A tryptophan on a target helix sits at the centre of this site, ringed by both chains of an antibody Fv. The target is a PPOX class F420-dependent oxidoreductase from Chloroflexota. All structures and binding changes here are computed, not measured in the lab.

Target: MANTSAFAALEAHQYINLATFRKTGAAVPTPVWFALEGDCLYILTIHDSGKVKRIRNNPQVTMVPSDSRGSELAGTPTLSGNATIVPFDKQGPGHRALRAKYGWMYSAFGLIWQVRRLTPVIIEVRP

Starting Fv: VH: QVQLVQSGAEVKKPGSSVKVSCKASGYTFLSHALSWVRQAPGQGLEWIGGISPEAGFSNYNAKFQGRVTITVDKSTTTAYMELSSLRSEDTAVYFCARDNNLYRASVLDVWGQGTTVTVSS VL: DIQMTQSPSSLSASVGDRVTITCKASQSIGTALAWYQQKPGKAPKFLIYAASNLHSGVPDRFSGSGSGTDFTLTISSLQPEDFATYFCQQTYSPEYTFGQGTKLEIK

HC and LC mark the antibody's heavy and light chains, numbered sequentially along each. Residues without a chain label, such as that tryptophan, Trp104, belong to the target.

## Mutant 1

In LC p.Gly30Tyr/p.Pro94Ala, the original glycine has no steady contact and the proline rests on Ser107. The predicted effect on binding, judged against the start, is an improvement. LC Tyr30 hydrogen-bonds to Glu37 and lies against Arg96 and Ala100, while LC Ala94 only grazes the target. The added ring plausibly helps, though neither swap is isolated. Both enter the parent sequence.

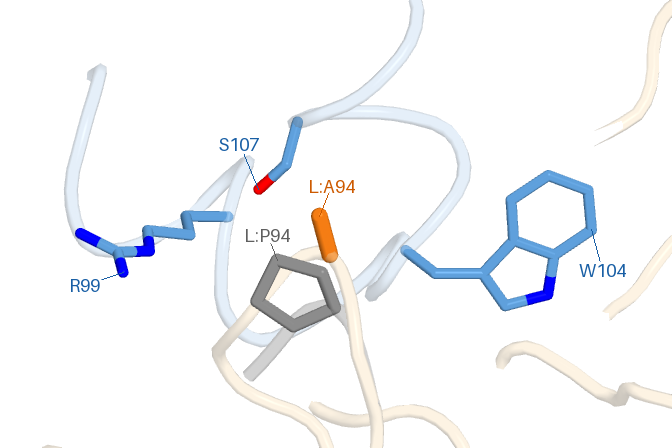
LC p.Pro94Ala near Trp104 and Ser107, with the old side chain gray, the new one orange and target residues blue. Dashes in these pictures mark polar contacts in a single prediction; the text counts only contacts that most of the models share.

## Mutant 2

HC p.Phe57Trp / LC p.Tyr96Phe changes two rings. The phenylalanine contacts Trp104, Ala108, Phe109 and Ile112; the tyrosine contacts Gly103 and Trp104, hydrogen-bonding to the latter's backbone. Computed for this pair: far weaker binding. No reliable pose emerges. Crowding or the missing hydroxyl could be responsible.

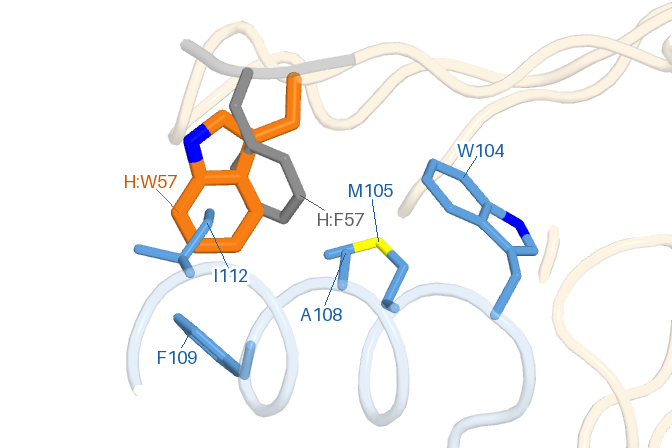
HC p.Phe57Trp beside Trp104, Ala108, Phe109 and Ile112.

## Mutant 3

HC p.Ile51Val / LC p.Ala94Thr replaces two residues that graze Trp104, the alanine also skimming Ser107. Against the parent sequence, the mutant loses on predicted affinity. LC Thr94 settles against Ser107, but LC Tyr96 loses its hydrogen bond and HC Asn59 leaves Ala108. The branched threonine may displace its neighbours.

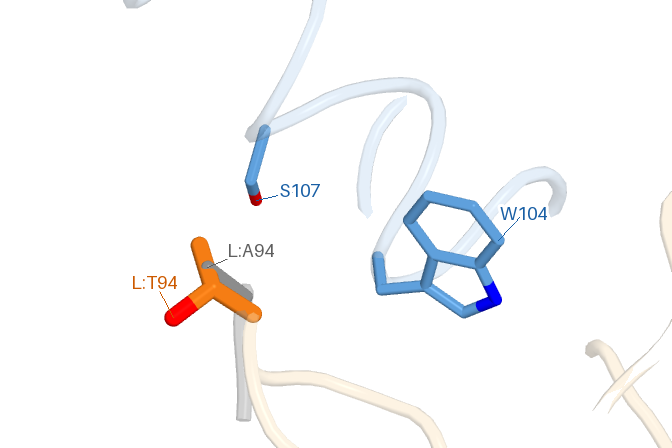
LC p.Ala94Thr beside Trp104 and Ser107.

## Mutant 4

In HC p.Leu30Asp / LC p.Tyr92Ile, the leucine brushes Arg69 and the tyrosine contacts Arg99 and Ala100. The modelled effect on binding is about neutral, so the parent sequence stays. HC Asp30 forms a salt bridge with Arg69 and LC Ile92 keeps touching Arg99, but LC Tyr30 loses its Glu37 and Ala100 contacts. Gains and losses may cancel.

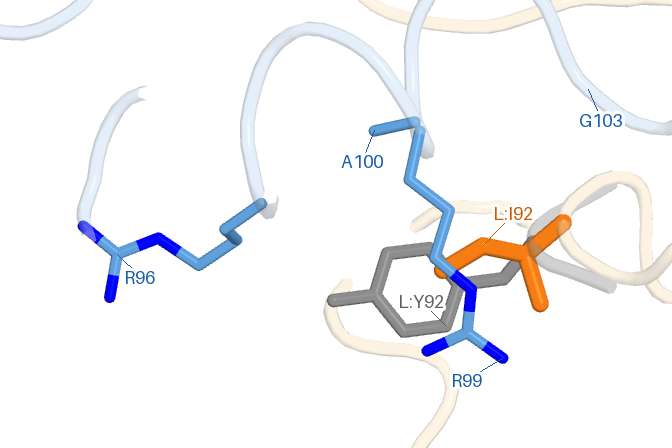
LC p.Tyr92Ile near Arg96, Arg99 and Ala100.

## Mutant 5

HC p.Gly50Trp / LC p.Tyr96Leu replaces a glycine that scarcely reaches Trp104 and the tyrosine bonded to that residue's backbone. Computed for these swaps: much weaker binding. The complex cannot be placed with confidence. A large ring may not fit at the glycine's position, and leucine cannot supply the tyrosine's hydrogen bond.

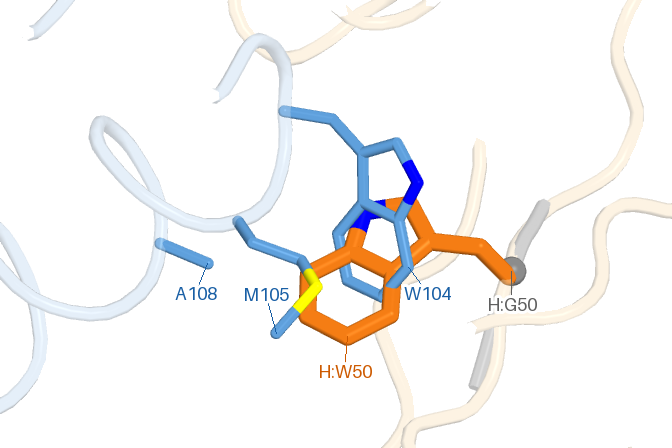
HC p.Gly50Trp overlaid on the parent pose, near Trp104, Met105 and Ala108.

## Mutant 6

In HC p.Ser58Arg/p.Ser106Asp, the first serine grazes Trp104 and the second makes backbone hydrogen bonds with Ala100 and Lys101. The mutant loses heavily on predicted affinity, and its pose is uncertain. An acid may be unwelcome beside the backbone carbonyls at the end of this target helix.

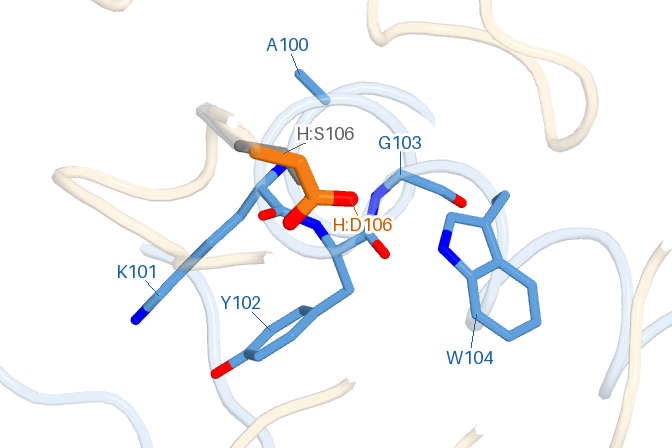
HC p.Ser106Asp overlaid on the parent pose, near Ala100 and Lys101.

## Mutant 7

HC p.Phe57Leu/p.Tyr103Gly removes the ring spanning Trp104, Ala108, Phe109 and Ile112, and another lying on Glu11 and Ala12. The expected effect on binding is a large reduction. HC Leu57 keeps only Ala108 and Ile112, and HC Gly103 makes a backbone hydrogen bond to Glu11. Less buried surface is the likely cost.

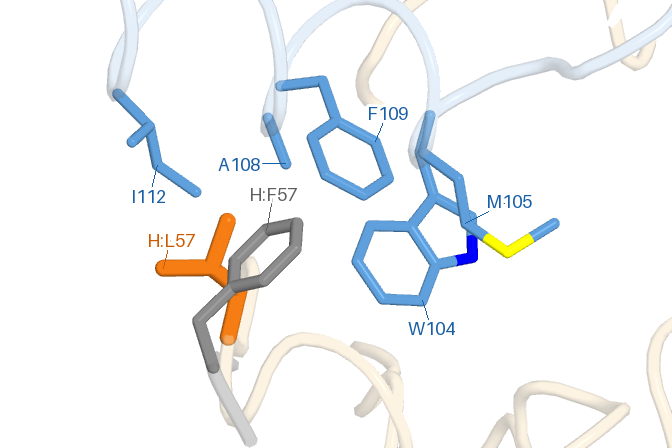
HC p.Phe57Leu beside Trp104, Ala108, Phe109 and Ile112.

## Mutant 8

In HC p.Ser35Trp / LC p.Tyr30Gln, the serine skims Trp104 and the tyrosine engages Glu37, Arg96 and Ala100. Computed for this mutant: far weaker binding. With no dependable pose, crowding near Trp104 and lost ring packing remain guesses.

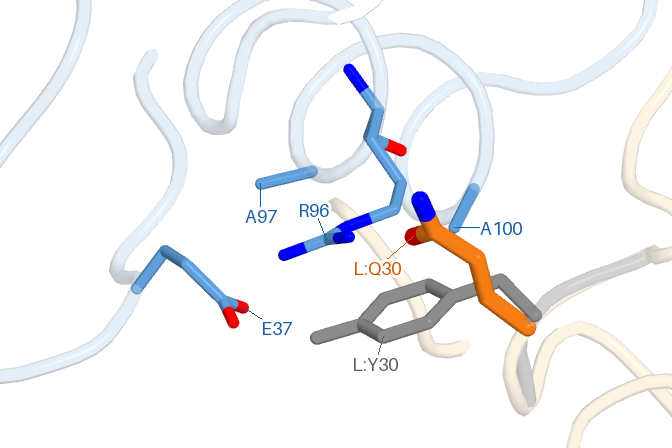
LC p.Tyr30Gln overlaid on the parent pose, near Glu37, Arg96 and Ala100.

## Mutant 9

HC p.Ser106Glu / LC p.Thr91Gln alters the serine whose backbone pairs with Ala100 and Lys101, and a threonine brushing Arg99, Ala100 and Gly103. Against the parent sequence, it loses by a wide margin on modelled affinity. Its contacts are unresolved. Longer side chains may not fit where the backbones approach so closely.

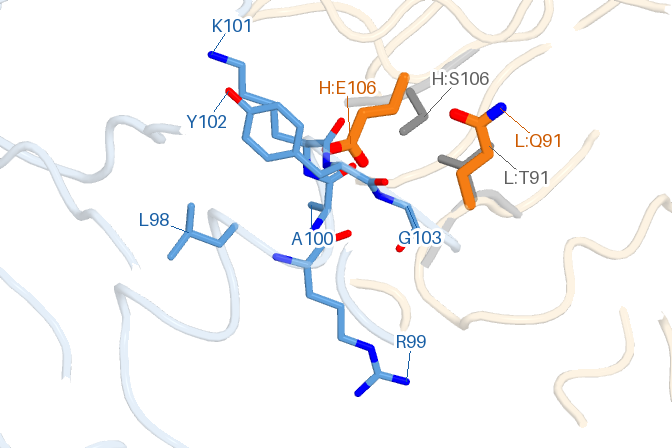
HC p.Ser106Glu / LC p.Thr91Gln overlaid on the parent pose, near Arg99, Ala100 and Lys101.

## Mutant 10

In HC p.Asp99Gly/p.Arg104Lys, the aspartate hydrogen-bonds to Trp104, while the arginine forms salt bridges with Glu11 and Glu37 and bonds to the Leu36 backbone. The predicted effect on binding is a steep reduction, with no trustworthy pose. Glycine lacks the carboxylate, and lysine probably cannot reach as many partners as arginine.

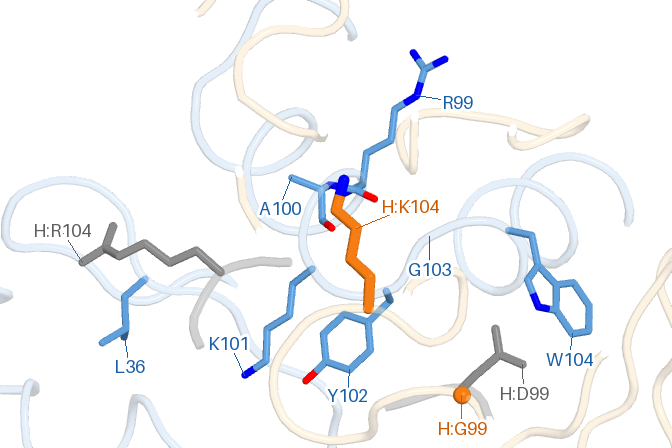
HC p.Asp99Gly/p.Arg104Lys overlaid on the parent pose, near Leu36, Lys101 and Trp104.

## Mutant 11

HC p.Ser52Phe/p.Ser106Ala replaces one serine that grazes Trp104 and Met105 and another whose backbone pairs with Ala100 and Lys101. Computed for this pair: far tighter binding.

HC Phe52 lies against Met105, and HC Ala106 keeps the Ala100 bond, which needs no hydroxyl. HC Leu102 gains a backbone hydrogen bond with Ala12 and contacts Ala12 and His13, while HC Tyr103 leaves Glu11 and Ala12 and HC Arg104 loses its Glu37 bridge. Covering the hydrophobic methionine and reseating the CDR-H3 loop may both contribute. Both swaps join the parent sequence.

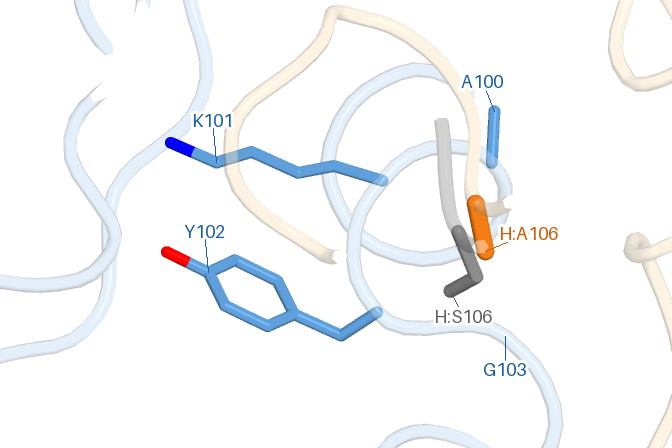
HC p.Ser106Ala beside Ala100, Lys101, Tyr102 and Gly103.

## Mutant 12

In HC p.Ala33Lys/p.Ser35Leu, the alanine sits against Trp104 and Met105, and the serine skims Trp104. The mutant loses heavily on expected affinity and has no settled pose. Extra bulk and a buried charge probably suit the tryptophan's pocket poorly.

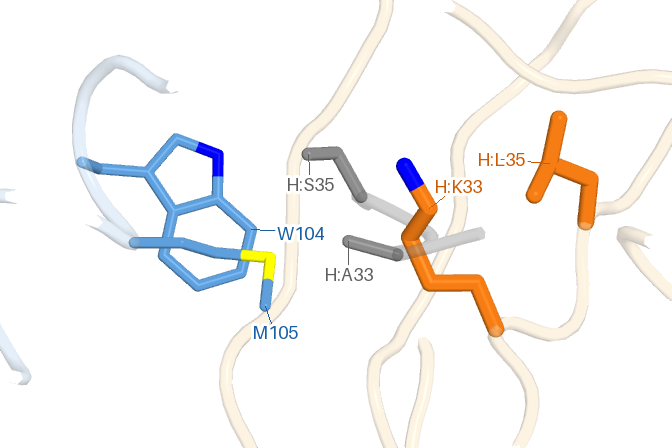
HC p.Ala33Lys/p.Ser35Leu beside Trp104 and Met105.

## Mutant 13

HC p.Ser58Thr/p.Asn101Gln changes a serine brushing Trp104 and an asparagine that bonds to the Lys101 backbone and contacts Tyr102. The modelled effect on binding is a large reduction. HC Thr58 stays marginal, HC Gln101 bonds to Gln14 instead, and HC Leu102 loses its Ala12 bond. The loop may shift, but the contacts hardly explain so large a drop.

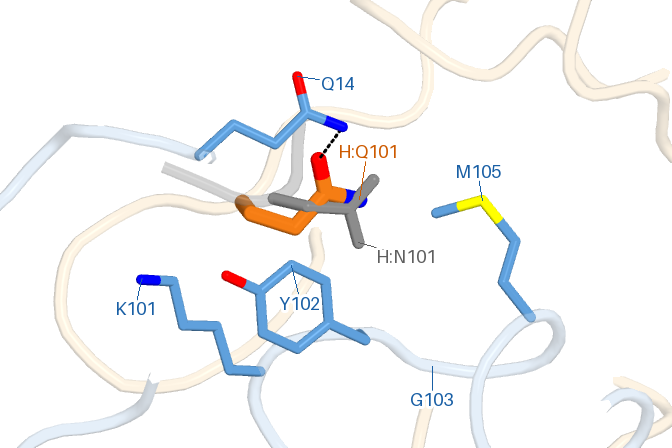
HC p.Asn101Gln near Gln14, Lys101 and Tyr102.

## Mutant 14

In HC p.Arg104Tyr/p.Ala105Tyr, the arginine pairs with Glu11 and the alanine rests on Ala100. Computed for these swaps: much weaker binding. No pose is reliable. Losing the charge or forcing a ring into an alanine's space could account for it.

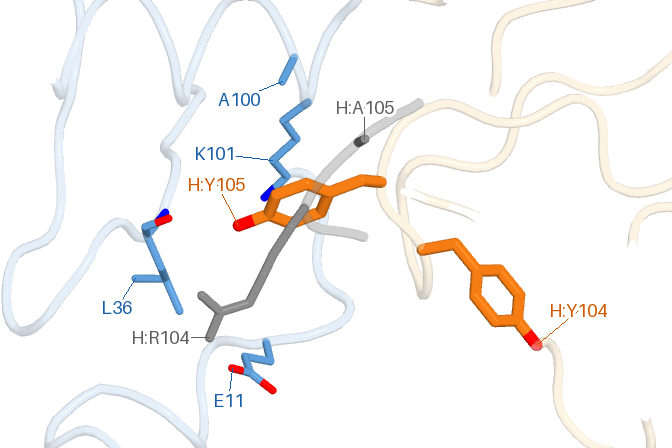
HC p.Arg104Tyr/p.Ala105Tyr overlaid on the parent pose, near Glu11 and Ala100.

## Mutant 15

HC p.Ala55Ile/p.Asp99Glu replaces an alanine now without steady contact and the aspartate bonded to Trp104. Against the parent sequence, the mutant loses on predicted affinity. HC Glu99 keeps the bond, but HC Ile55 takes Phe109 from HC Phe57, and HC Leu102 loses its Ala12 bond and His13 contact. These losses may outweigh new hydrogen bonds from HC Ser31 to Tyr15 and Ser68.

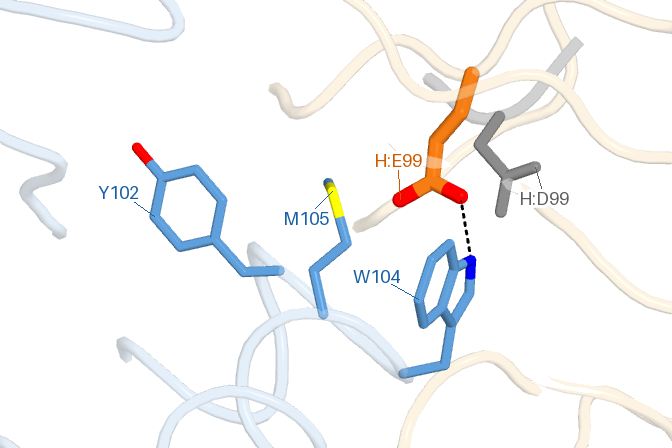
HC p.Asp99Glu beside Tyr102, Trp104 and Met105.

## Mutant 16

In HC p.Phe57Ser/p.Asn101Ser, the phenylalanine covers the hydrophobic helix face, and the asparagine engages Lys101 and Tyr102. The expected effect on binding is a sharp reduction. HC Ser101 keeps both partners, but HC Ser57 merely brushes Trp104 and Ile112, and HC Leu102 leaves Ala12 and His13. Lost packing is a likely cause.

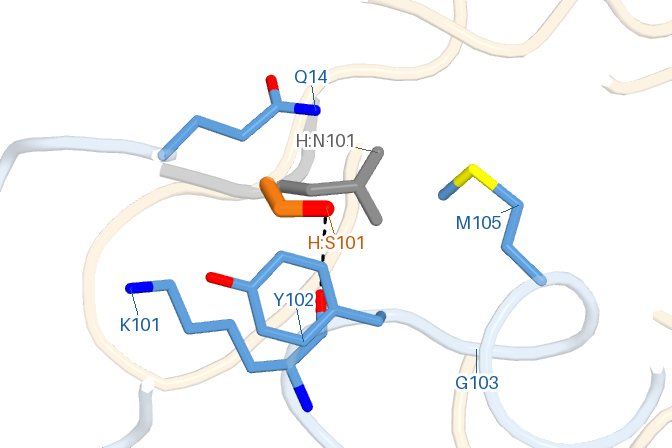
HC p.Asn101Ser near Gln14, Lys101 and Tyr102.

## Mutant 17

HC p.Ala105Glu / LC p.Tyr92Asp replaces two residues lying on Ala100, the tyrosine also engaging Arg99. Computed for this mutant: far weaker binding. LC Asp92 gains a salt bridge with Arg99, but neither acid sits firmly on Ala100, and HC Leu102 leaves Ala12. Charged groups seem poor cover for this nonpolar spot.

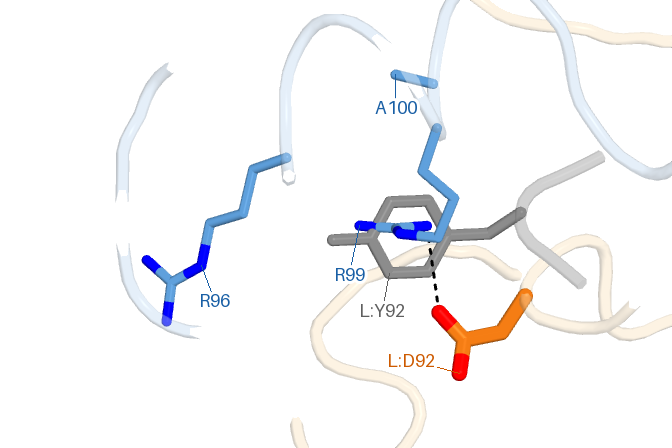
LC p.Tyr92Asp near Arg96, Arg99 and Ala100.

## The resulting design

Mutant 11 is the best overall, carrying HC p.Ser52Phe/p.Ser106Ala and LC p.Gly30Tyr/p.Pro94Ala. It is predicted to bind far better than the start, with a confidently modelled interface.

Final Fv: VH: QVQLVQSGAEVKKPGSSVKVSCKASGYTFLSHALSWVRQAPGQGLEWIGGIFPEAGFSNYNAKFQGRVTITVDKSTTTAYMELSSLRSEDTAVYFCARDNNLYRAAVLDVWGQGTTVTVSS VL: DIQMTQSPSSLSASVGDRVTITCKASQSIYTALAWYQQKPGKAPKFLIYAASNLHSGVPDRFSGSGSGTDFTLTISSLQPEDFATYFCQQTYSAEYTFGQGTKLEIK

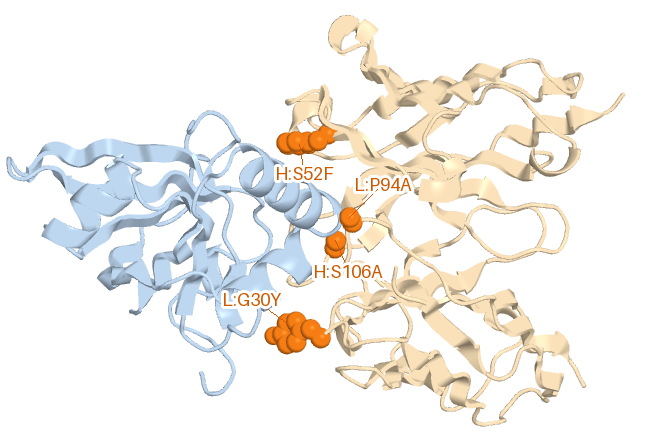
The final complex, with the target pale blue, the binder pale orange and side chains that differ from the start as orange spheres.

## What the target wants

Every swap comes paired, so preferences at single positions are inferences. The predictions favor a snug pocket for Trp104, lined by HC Ala33, HC Trp47, HC Phe57 and HC Asn59, with hydrogen bonds from HC Asp99 and LC Tyr96. They favor aromatic cover nearby: HC Phe52 on Met105, LC Tyr30 on Arg96 and Ala100, and phenylalanine over tryptophan, leucine or serine at HC 57.

In CDR-H3, they favor HC Asn101 bonded to Lys101, HC Leu102 paired with the Ala12 backbone, HC Arg104 reaching Glu11, and small neutral residues at HC 105 and HC 106 beside Ala100. They disfavor bulk at HC 33, HC 35 and HC 50, acids at HC 105 and HC 106, and new polar contacts bought at the cost of existing packing.